# Substitutions in a nanobody directed at anti-sigma B factor antagonist

The target was anti-sigma B factor antagonist: MQDLHACNLQRWGLATLSNMLEQPLTHSFTDGKSAGTTILKLVGPLTLSTMFGFQNEFRAKTPQVMIVDLSESPYMDSAGLGLLMNYYVSAESHGRKLLLAGANERITAVMQMTKVDKILKNFPAVDAAEASL

The starting nanobody, numbered sequentially rather than by an antibody scheme, was: QVQLVESGGGMVQPGGSLRLSCAASGFTFDDLLESWVRRAPGKGPEWVSYIDRLTDEIDYADSVKGRFTISRDNAKNTLYLQMNSLKPEDTALYYCARSRLTEGFIWEIIWGQGTQVTVSS

Predicted complex (target, then binder):
């Protein structure tokens, strides 16, 4: 039996239905280990429909370094990518940094298809992103 | 320069249907997201539906799920919104939008002028 295929299809199907109907995006900001570093943790998908509740707050945060922890974000669409890239461009123009951490295969595929992976760095975890500073 | 022109709006009774069209003039291959946004009188913009051409995902606001269907015709470079079972609360100016990542990696949104949908008994 293809346990991975059968189990993943059933779990993925149920999670997909739940995510499309009721899955919110929640967020929190915490201080990083380095001075001037803020960690934004996202839980849930980063999409056009989910980002309206936080995008103004995100754009208003201007630490010297922003690390977006995507380790509990299962999925990102093009609008989510656009939000991150607009933040990146603004940050770079003011001498600030945006780093990503923990992005899964689905998220990195979106970044690769748009070549954003060559601009935005995704680290395996927040600790690795902080170590690069 | 890409321009978007919406059409298909009008007045209908509750329970009626309308099909909105959004034709793009000018040429672009690099749109990533195509969407419908509406603005009801006295309210801010409300996201209605989108197609993400990068991920092939389609989504709808909860208020329109099961009643509205977004689609596109690639040959005509035209986006559609089929609106069924219309309600008075669907009354709004409906805009289409196309979003892209420019060569400078700036997320750019191009808006149409809007088409009015009025649902009243």

All structures and outcomes described here were computed, and none rests on a binding measurement.

## The CDR2 and CDR3 contacts

Round 1 made the substitution T55→H in CDR2, where the threonine formed a hydrogen bond with target Y75. Predicted binding was greatly reduced, and the starting design remained the parent, the best sequence so far and the basis for the next variant. The histidine variant could not be placed reliably on the target. Its ring may have been too bulky to replace the small hydroxyl-bearing side chain.

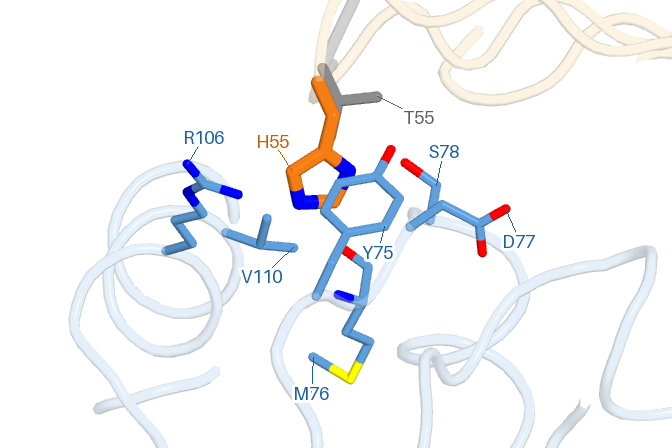
T55→H overlaid on the parent's pose near target Y75 and D77, with the old side chain gray, the new one orange and target residues blue. In every panel, a dashed line is a polar contact in that particular model; the text counts only contacts that most of the models share.

In round 2, W107→L altered a CDR3 tryptophan that lay against target S78, A79 and G82 and hydrogen-bonded through its backbone to target N86. The calculation strongly disfavored this variant and gave no dependable structure for it. Small residues leave a shallow surface on a helix, which a broad indole ring probably covered better than a branched leucine could.

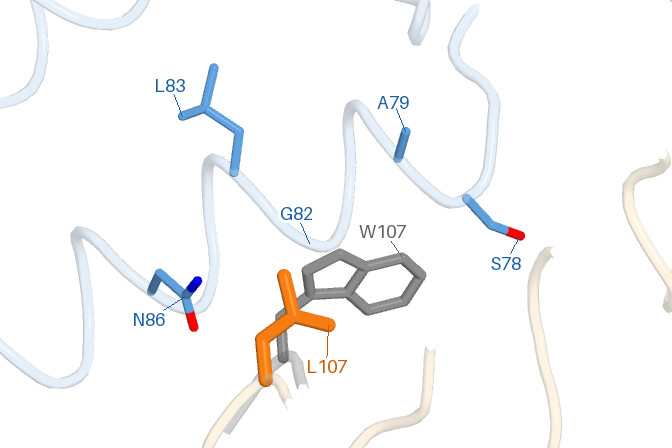
W107→L overlaid on the parent's pose, beside target S78, A79, G82 and N86.

Round 3 introduced L54→K at a CDR2 leucine that touched target V110, M113 and T114. The variant scored far below the parent. Its binding geometry was uncertain, but a long, charged side chain would plausibly be costly against this largely nonpolar patch.

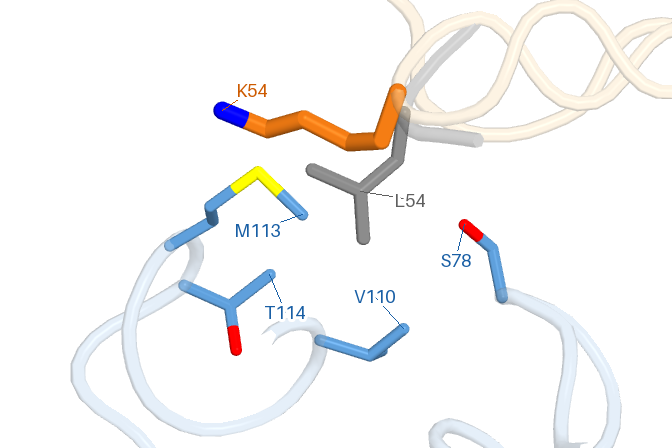
L54→K on the parent's pose, with target V110, M113 and T114.

Round 4 returned to the tryptophan covering target S78, A79 and G82, with W107→G. This was predicted to diminish binding severely, and no trustworthy complex emerged. Glycine, like leucine, could in principle have kept the backbone hydrogen bond, so both results suggested that the ring itself mattered.

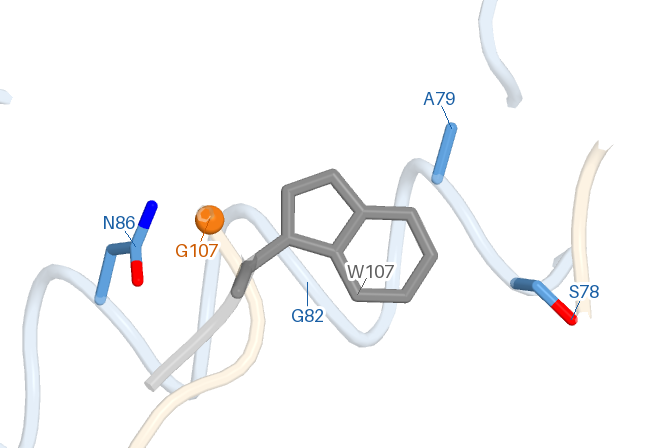
W107→G on the parent's pose, with target S78, A79, G82 and N86.

Round 5 tested L101→F in CDR3, where the leucine contacted only target M85. Predicted binding was greatly improved, and the variant became the parent. The phenylalanine kept M85 and also reached target L81, G82, T114 and V116, while the nanobody shifted and its K65 gained a salt bridge to target E22. The larger ring apparently filled a hydrophobic space between helical segments that leucine had left partly empty.

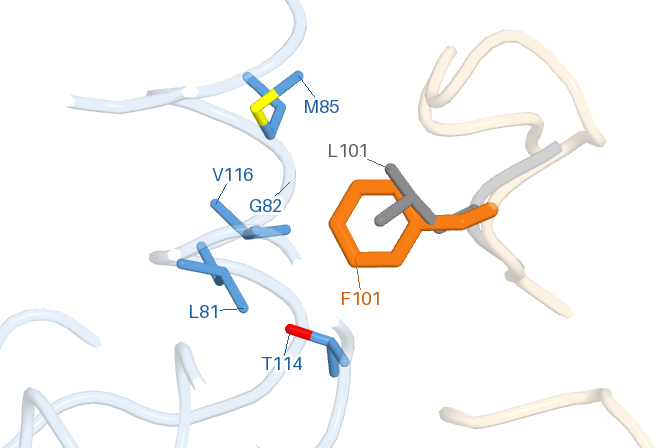
L101→F among target L81, G82, M85, T114 and V116.

In round 6, F105→M replaced a CDR3 ring that rested on target M85, K115, V116 and I119. Predicted binding was essentially unchanged, and F105 was retained. In a shifted pose, methionine touched V116 and I119 but not M85 or K115. A flexible hydrophobic side chain therefore seemed sufficient here.

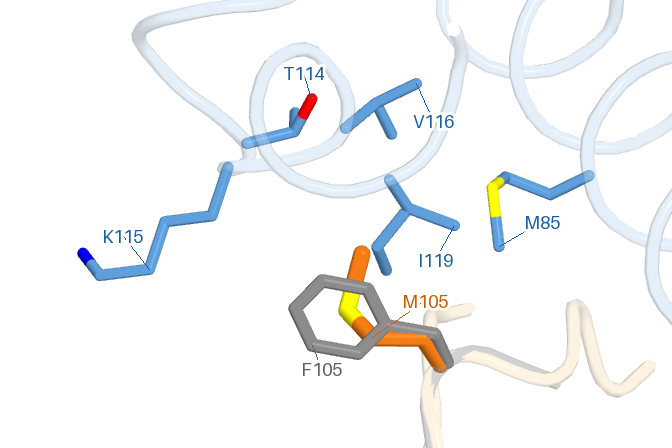
F105→M beside target M85, K115, V116 and I119.

## Around target L48, D77 and the adjoining helices

Round 7 made Y50→L in CDR2. The tyrosine had leaned on target L48 and formed a hydrogen bond with target D77. The variant scored below the parent and was set aside. Leucine preserved the L48 contact but lacked the hydrogen bond, and as the pose moved, binder W47 gained contact with L48 while binder L33 lost it. The missing hydroxyl was a likely cause, although the ring had been removed along with it.

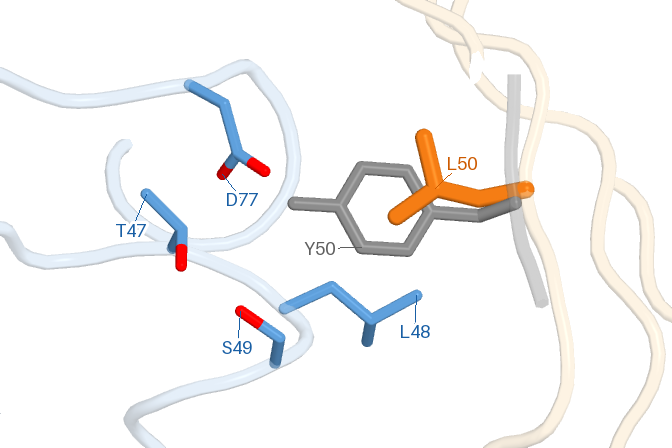
Y50→L near target L48, S49 and D77.

Round 8 examined L33→Y in CDR1, where the leucine sat against target L48 and A79. The substitution was predicted to be highly deleterious. No reliable pose was available for inspection, but a large, rigid ring may have crowded this part of the interface.

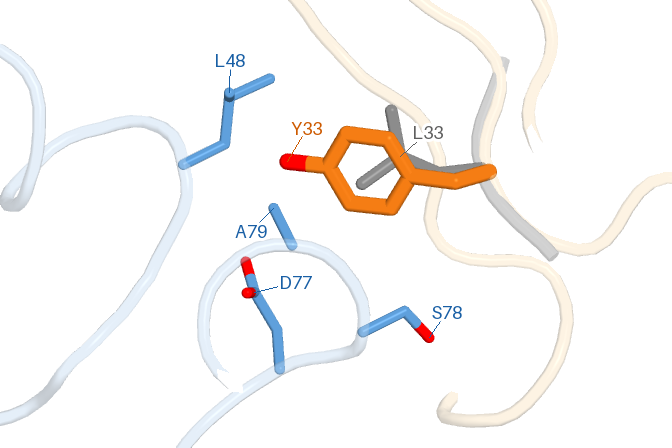
L33→Y overlaid on the parent's pose, with target L48, D77, S78 and A79.

In round 9, F101→T changed the residue spanning target L81, G82, M85, T114 and V116. Predicted binding fell sharply, and the calculation settled on no credible arrangement of the two proteins. Short, polar threonine presumably could not fill the space, in keeping with the advantage of phenylalanine over leucine.

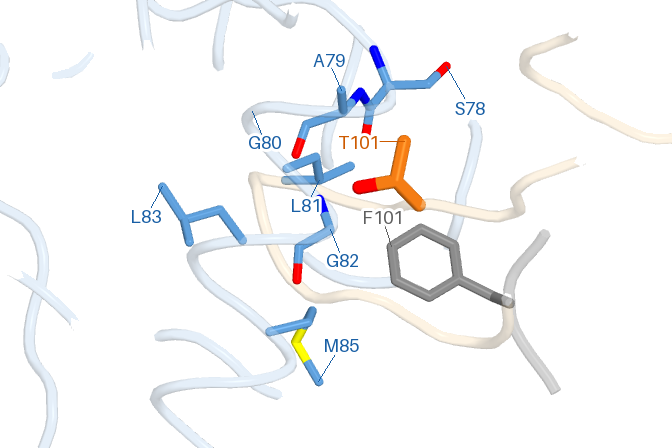
F101→T on the parent's pose, alongside target L81, G82 and M85.

Round 10 applied L54→T to the leucine that now touched target S78, V110, M113 and T114. The effect was predicted to be neutral, so the parent stood. With a shift in pose, threonine stayed against M113 and hydrogen-bonded to S78, while binder T55 lost a contact with target D77. The new bond may have offset the reduced packing. By comparison, the penalty for lysine probably reflected its charge or length more than the absence of leucine.

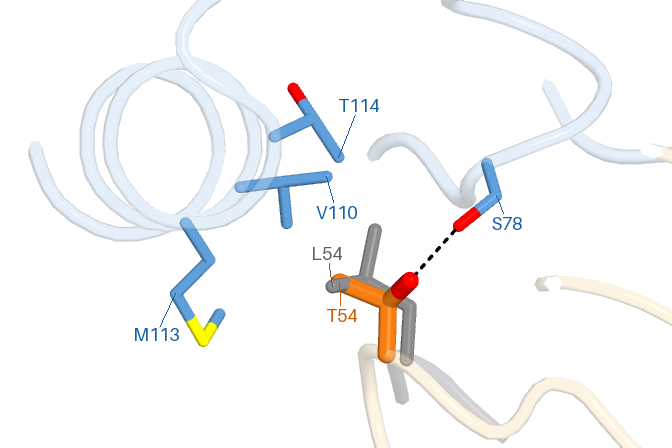
L54→T with target S78, V110, M113 and T114.

## The CDR3 flank and the polar side of CDR2

Round 11 made I109→T at a CDR3 position with no persistent target contact. The calculation favored the variant, which became the new parent. Threonine made no lasting contact either, so the interface did not explain the gain. An effect on the conformation of the loop was one possibility.

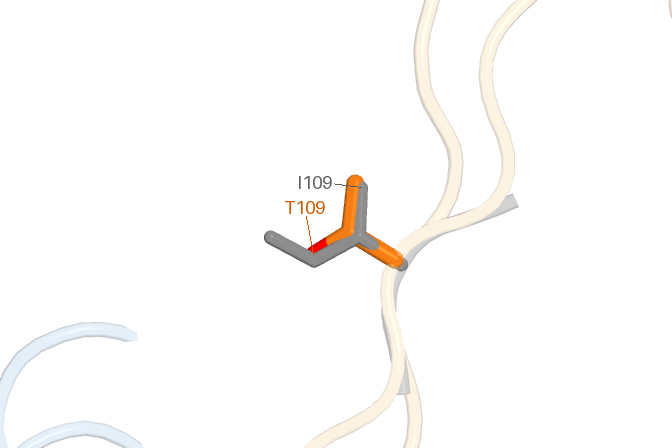
I109→T, with no target residue near enough to be drawn.

In round 12, E57→I replaced a CDR2 glutamate that formed a salt bridge with target R106 but also lay near the negative charge of target D77. The substitution was predicted to boost binding and was carried forward. Isoleucine settled against target Y75. Elsewhere, binder D52 gained packing with target D77, binder D59 gained a hydrogen bond to target S49, and binder L54 lost touch with target S78. Relief of charge repulsion, perhaps helped by the new contacts, appeared to outweigh the lost salt bridge.

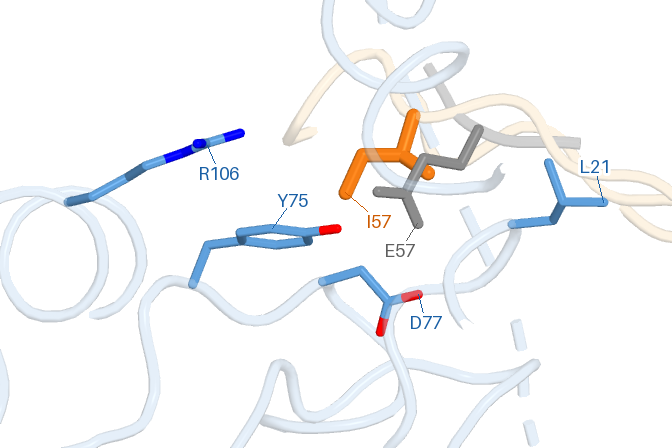
E57→I near target Y75, D77 and R106.

Round 13 tested D52→A. This CDR2 aspartate also lay close to the like charge of target D77, packed against D77 and S78, and hydrogen-bonded to both the backbone and the side chain of S78. Predicted binding was greatly reduced. Alanine kept only the D77 contact, and in the altered pose the backbone of binder L32 bonded to target S78. The aspartate's hydrogen bonds were probably worth much more than any repulsion it caused, so proximity to a like charge was a poor guide by itself.

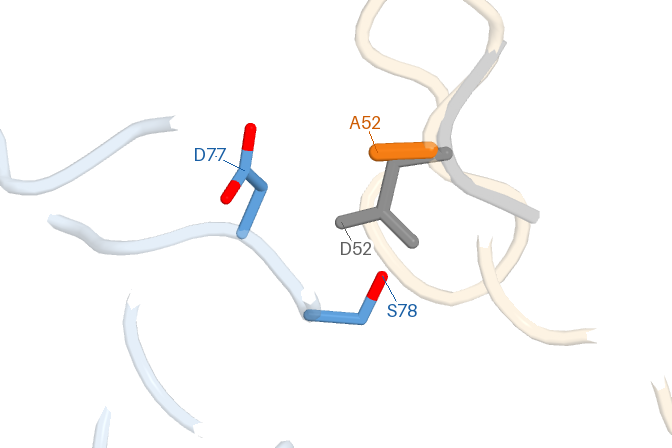
D52→A at target D77 and S78, with the parent overlaid on the variant's pose.

Round 14 lengthened a CDR2 side chain that hydrogen-bonded to target S49, through D59→E. The variant scored about level with the parent and was not adopted. The pose adjusted and glutamate bonded to the same serine, suggesting that either carboxylate could serve.

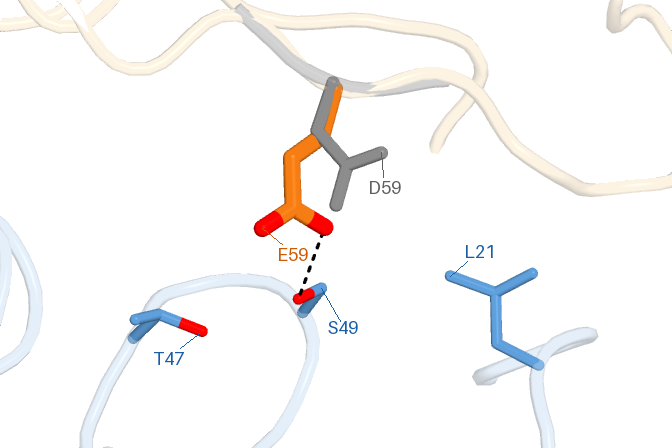
D59→E beside target L21, T47 and S49.

In round 15, I57→R put a positive charge where isoleucine had contacted target Y75. Predicted binding showed no clear change, and I57 stayed. Arginine also lay against Y75, while binder L54 picked up contacts with target S78 and V110. Because such different residues performed alike, the earlier gain at position 57 probably owed more to removing glutamate than to any special fit of isoleucine.

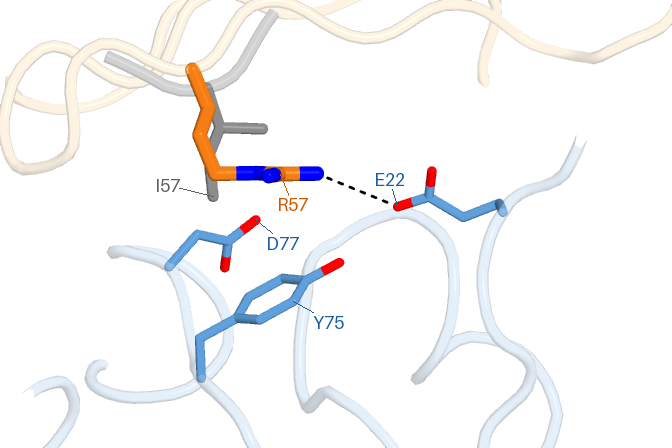
I57→R near target E22, Y75 and D77.

## CDR1 and the tip of CDR2

Round 16 introduced L33→M at the CDR1 leucine, which in this parent touched only target A79. The calculation neither favored nor disfavored it, and leucine was kept. The pose shifted, and methionine reached target L48 and D77 as well as A79. Its flexible chain seemed to adapt to the available room, although the wider contact brought no evident benefit.

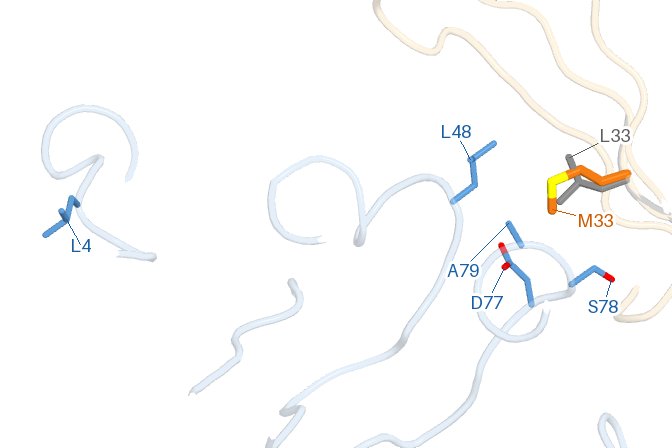
L33→M with target L48, D77 and A79.

Round 17 made D56→G at a CDR2 residue that had no stable contact with the target. The substitution was predicted to be neutral and was not carried forward. Glycine likewise stayed out of contact, which suggested that this side chain contributed little to the interface.

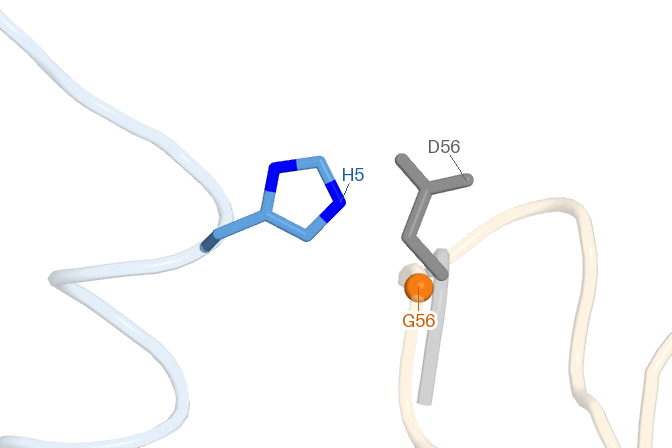
D56→G, with target H5 drawn.

Round 18 tried L33→Y in the current parent, where the leucine rested on target A79. As in round 8, the variant scored far below its parent. This time a shifted pose was obtained, in which tyrosine touched target L48, D77 and A79 and hydrogen-bonded to D77. Binder T55 and I57 gained contacts with target V110 and D77, respectively, whereas binder L32 parted from target S78. These contacts alone did not explain so large a penalty. Since methionine was tolerated, the rigid ring may have forced a less favorable fit.

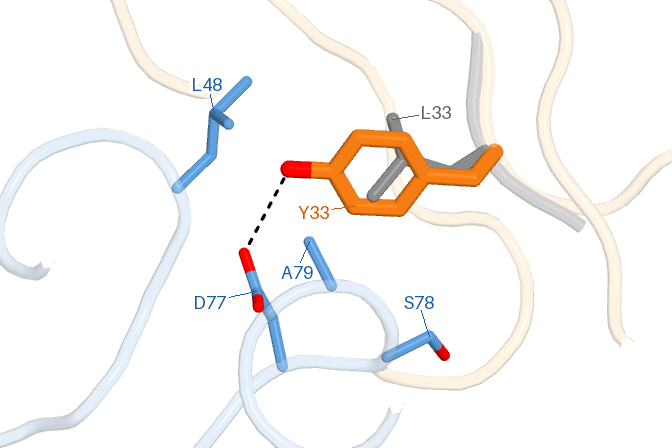
L33→Y at target L48, D77 and A79, with the parent overlaid on the variant's pose.

## The interface as a whole

The best design combined L101→F, I109→T and E57→I, and its predicted binding was far above that of the starting nanobody.

Its sequence was: QVQLVESGGGMVQPGGSLRLSCAASGFTFDDLLESWVRRAPGKGPEWVSYIDRLTDIIDYADSVKGRFTISRDNAKNTLYLQMNSLKPEDTALYYCARSRFTEGFIWETIWGQGTQVTVSS

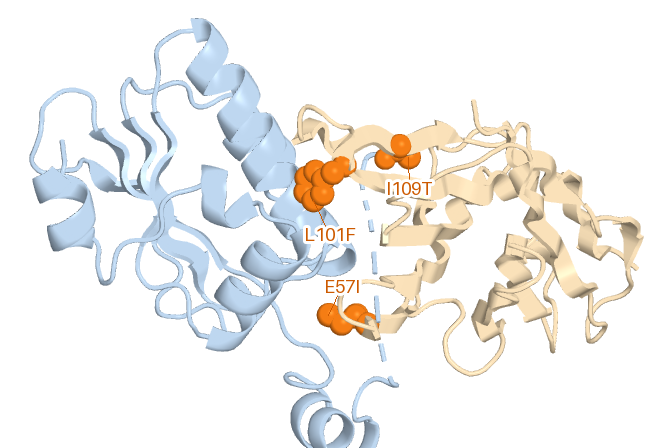
The whole complex, with the target pale blue, the binder pale orange and the side chains introduced by E57→I, L101→F and I109→T as orange spheres.

The predictions favored a binder that covered the target's helical face with large aromatic side chains from CDR3. Phenylalanine at binder position 101 bridged the target surface from L81 and M85 to T114 and V116, and tryptophan at 107 lay over the small residues S78, A79 and G82. The smaller side chains tried at either position were strongly disfavored. Binder position 105 was more permissive, accepting phenylalanine or methionine, and position 54 took leucine or threonine but not lysine.

Around target D77 and S78, the calculation favored specific hydrogen bonds, supplied by aspartate at binder position 52 and tyrosine at 50. Threonine was much preferred to histidine at binder position 55, and isoleucine or arginine suited position 57, where glutamate approached target D77. Either acidic residue served at binder position 59, and threonine was favored over isoleucine at 109 without a direct contact.

By these predictions, the changes to avoid were shrinking the binder's aromatic residues at 101 and 107, removing its hydrogen-bonding groups at 50 and 52, and introducing lysine at 54, histidine at 55 or a negative charge at 57. Binder position 33 called for leucine or methionine, since tyrosine was strongly disfavored there even when it added contacts.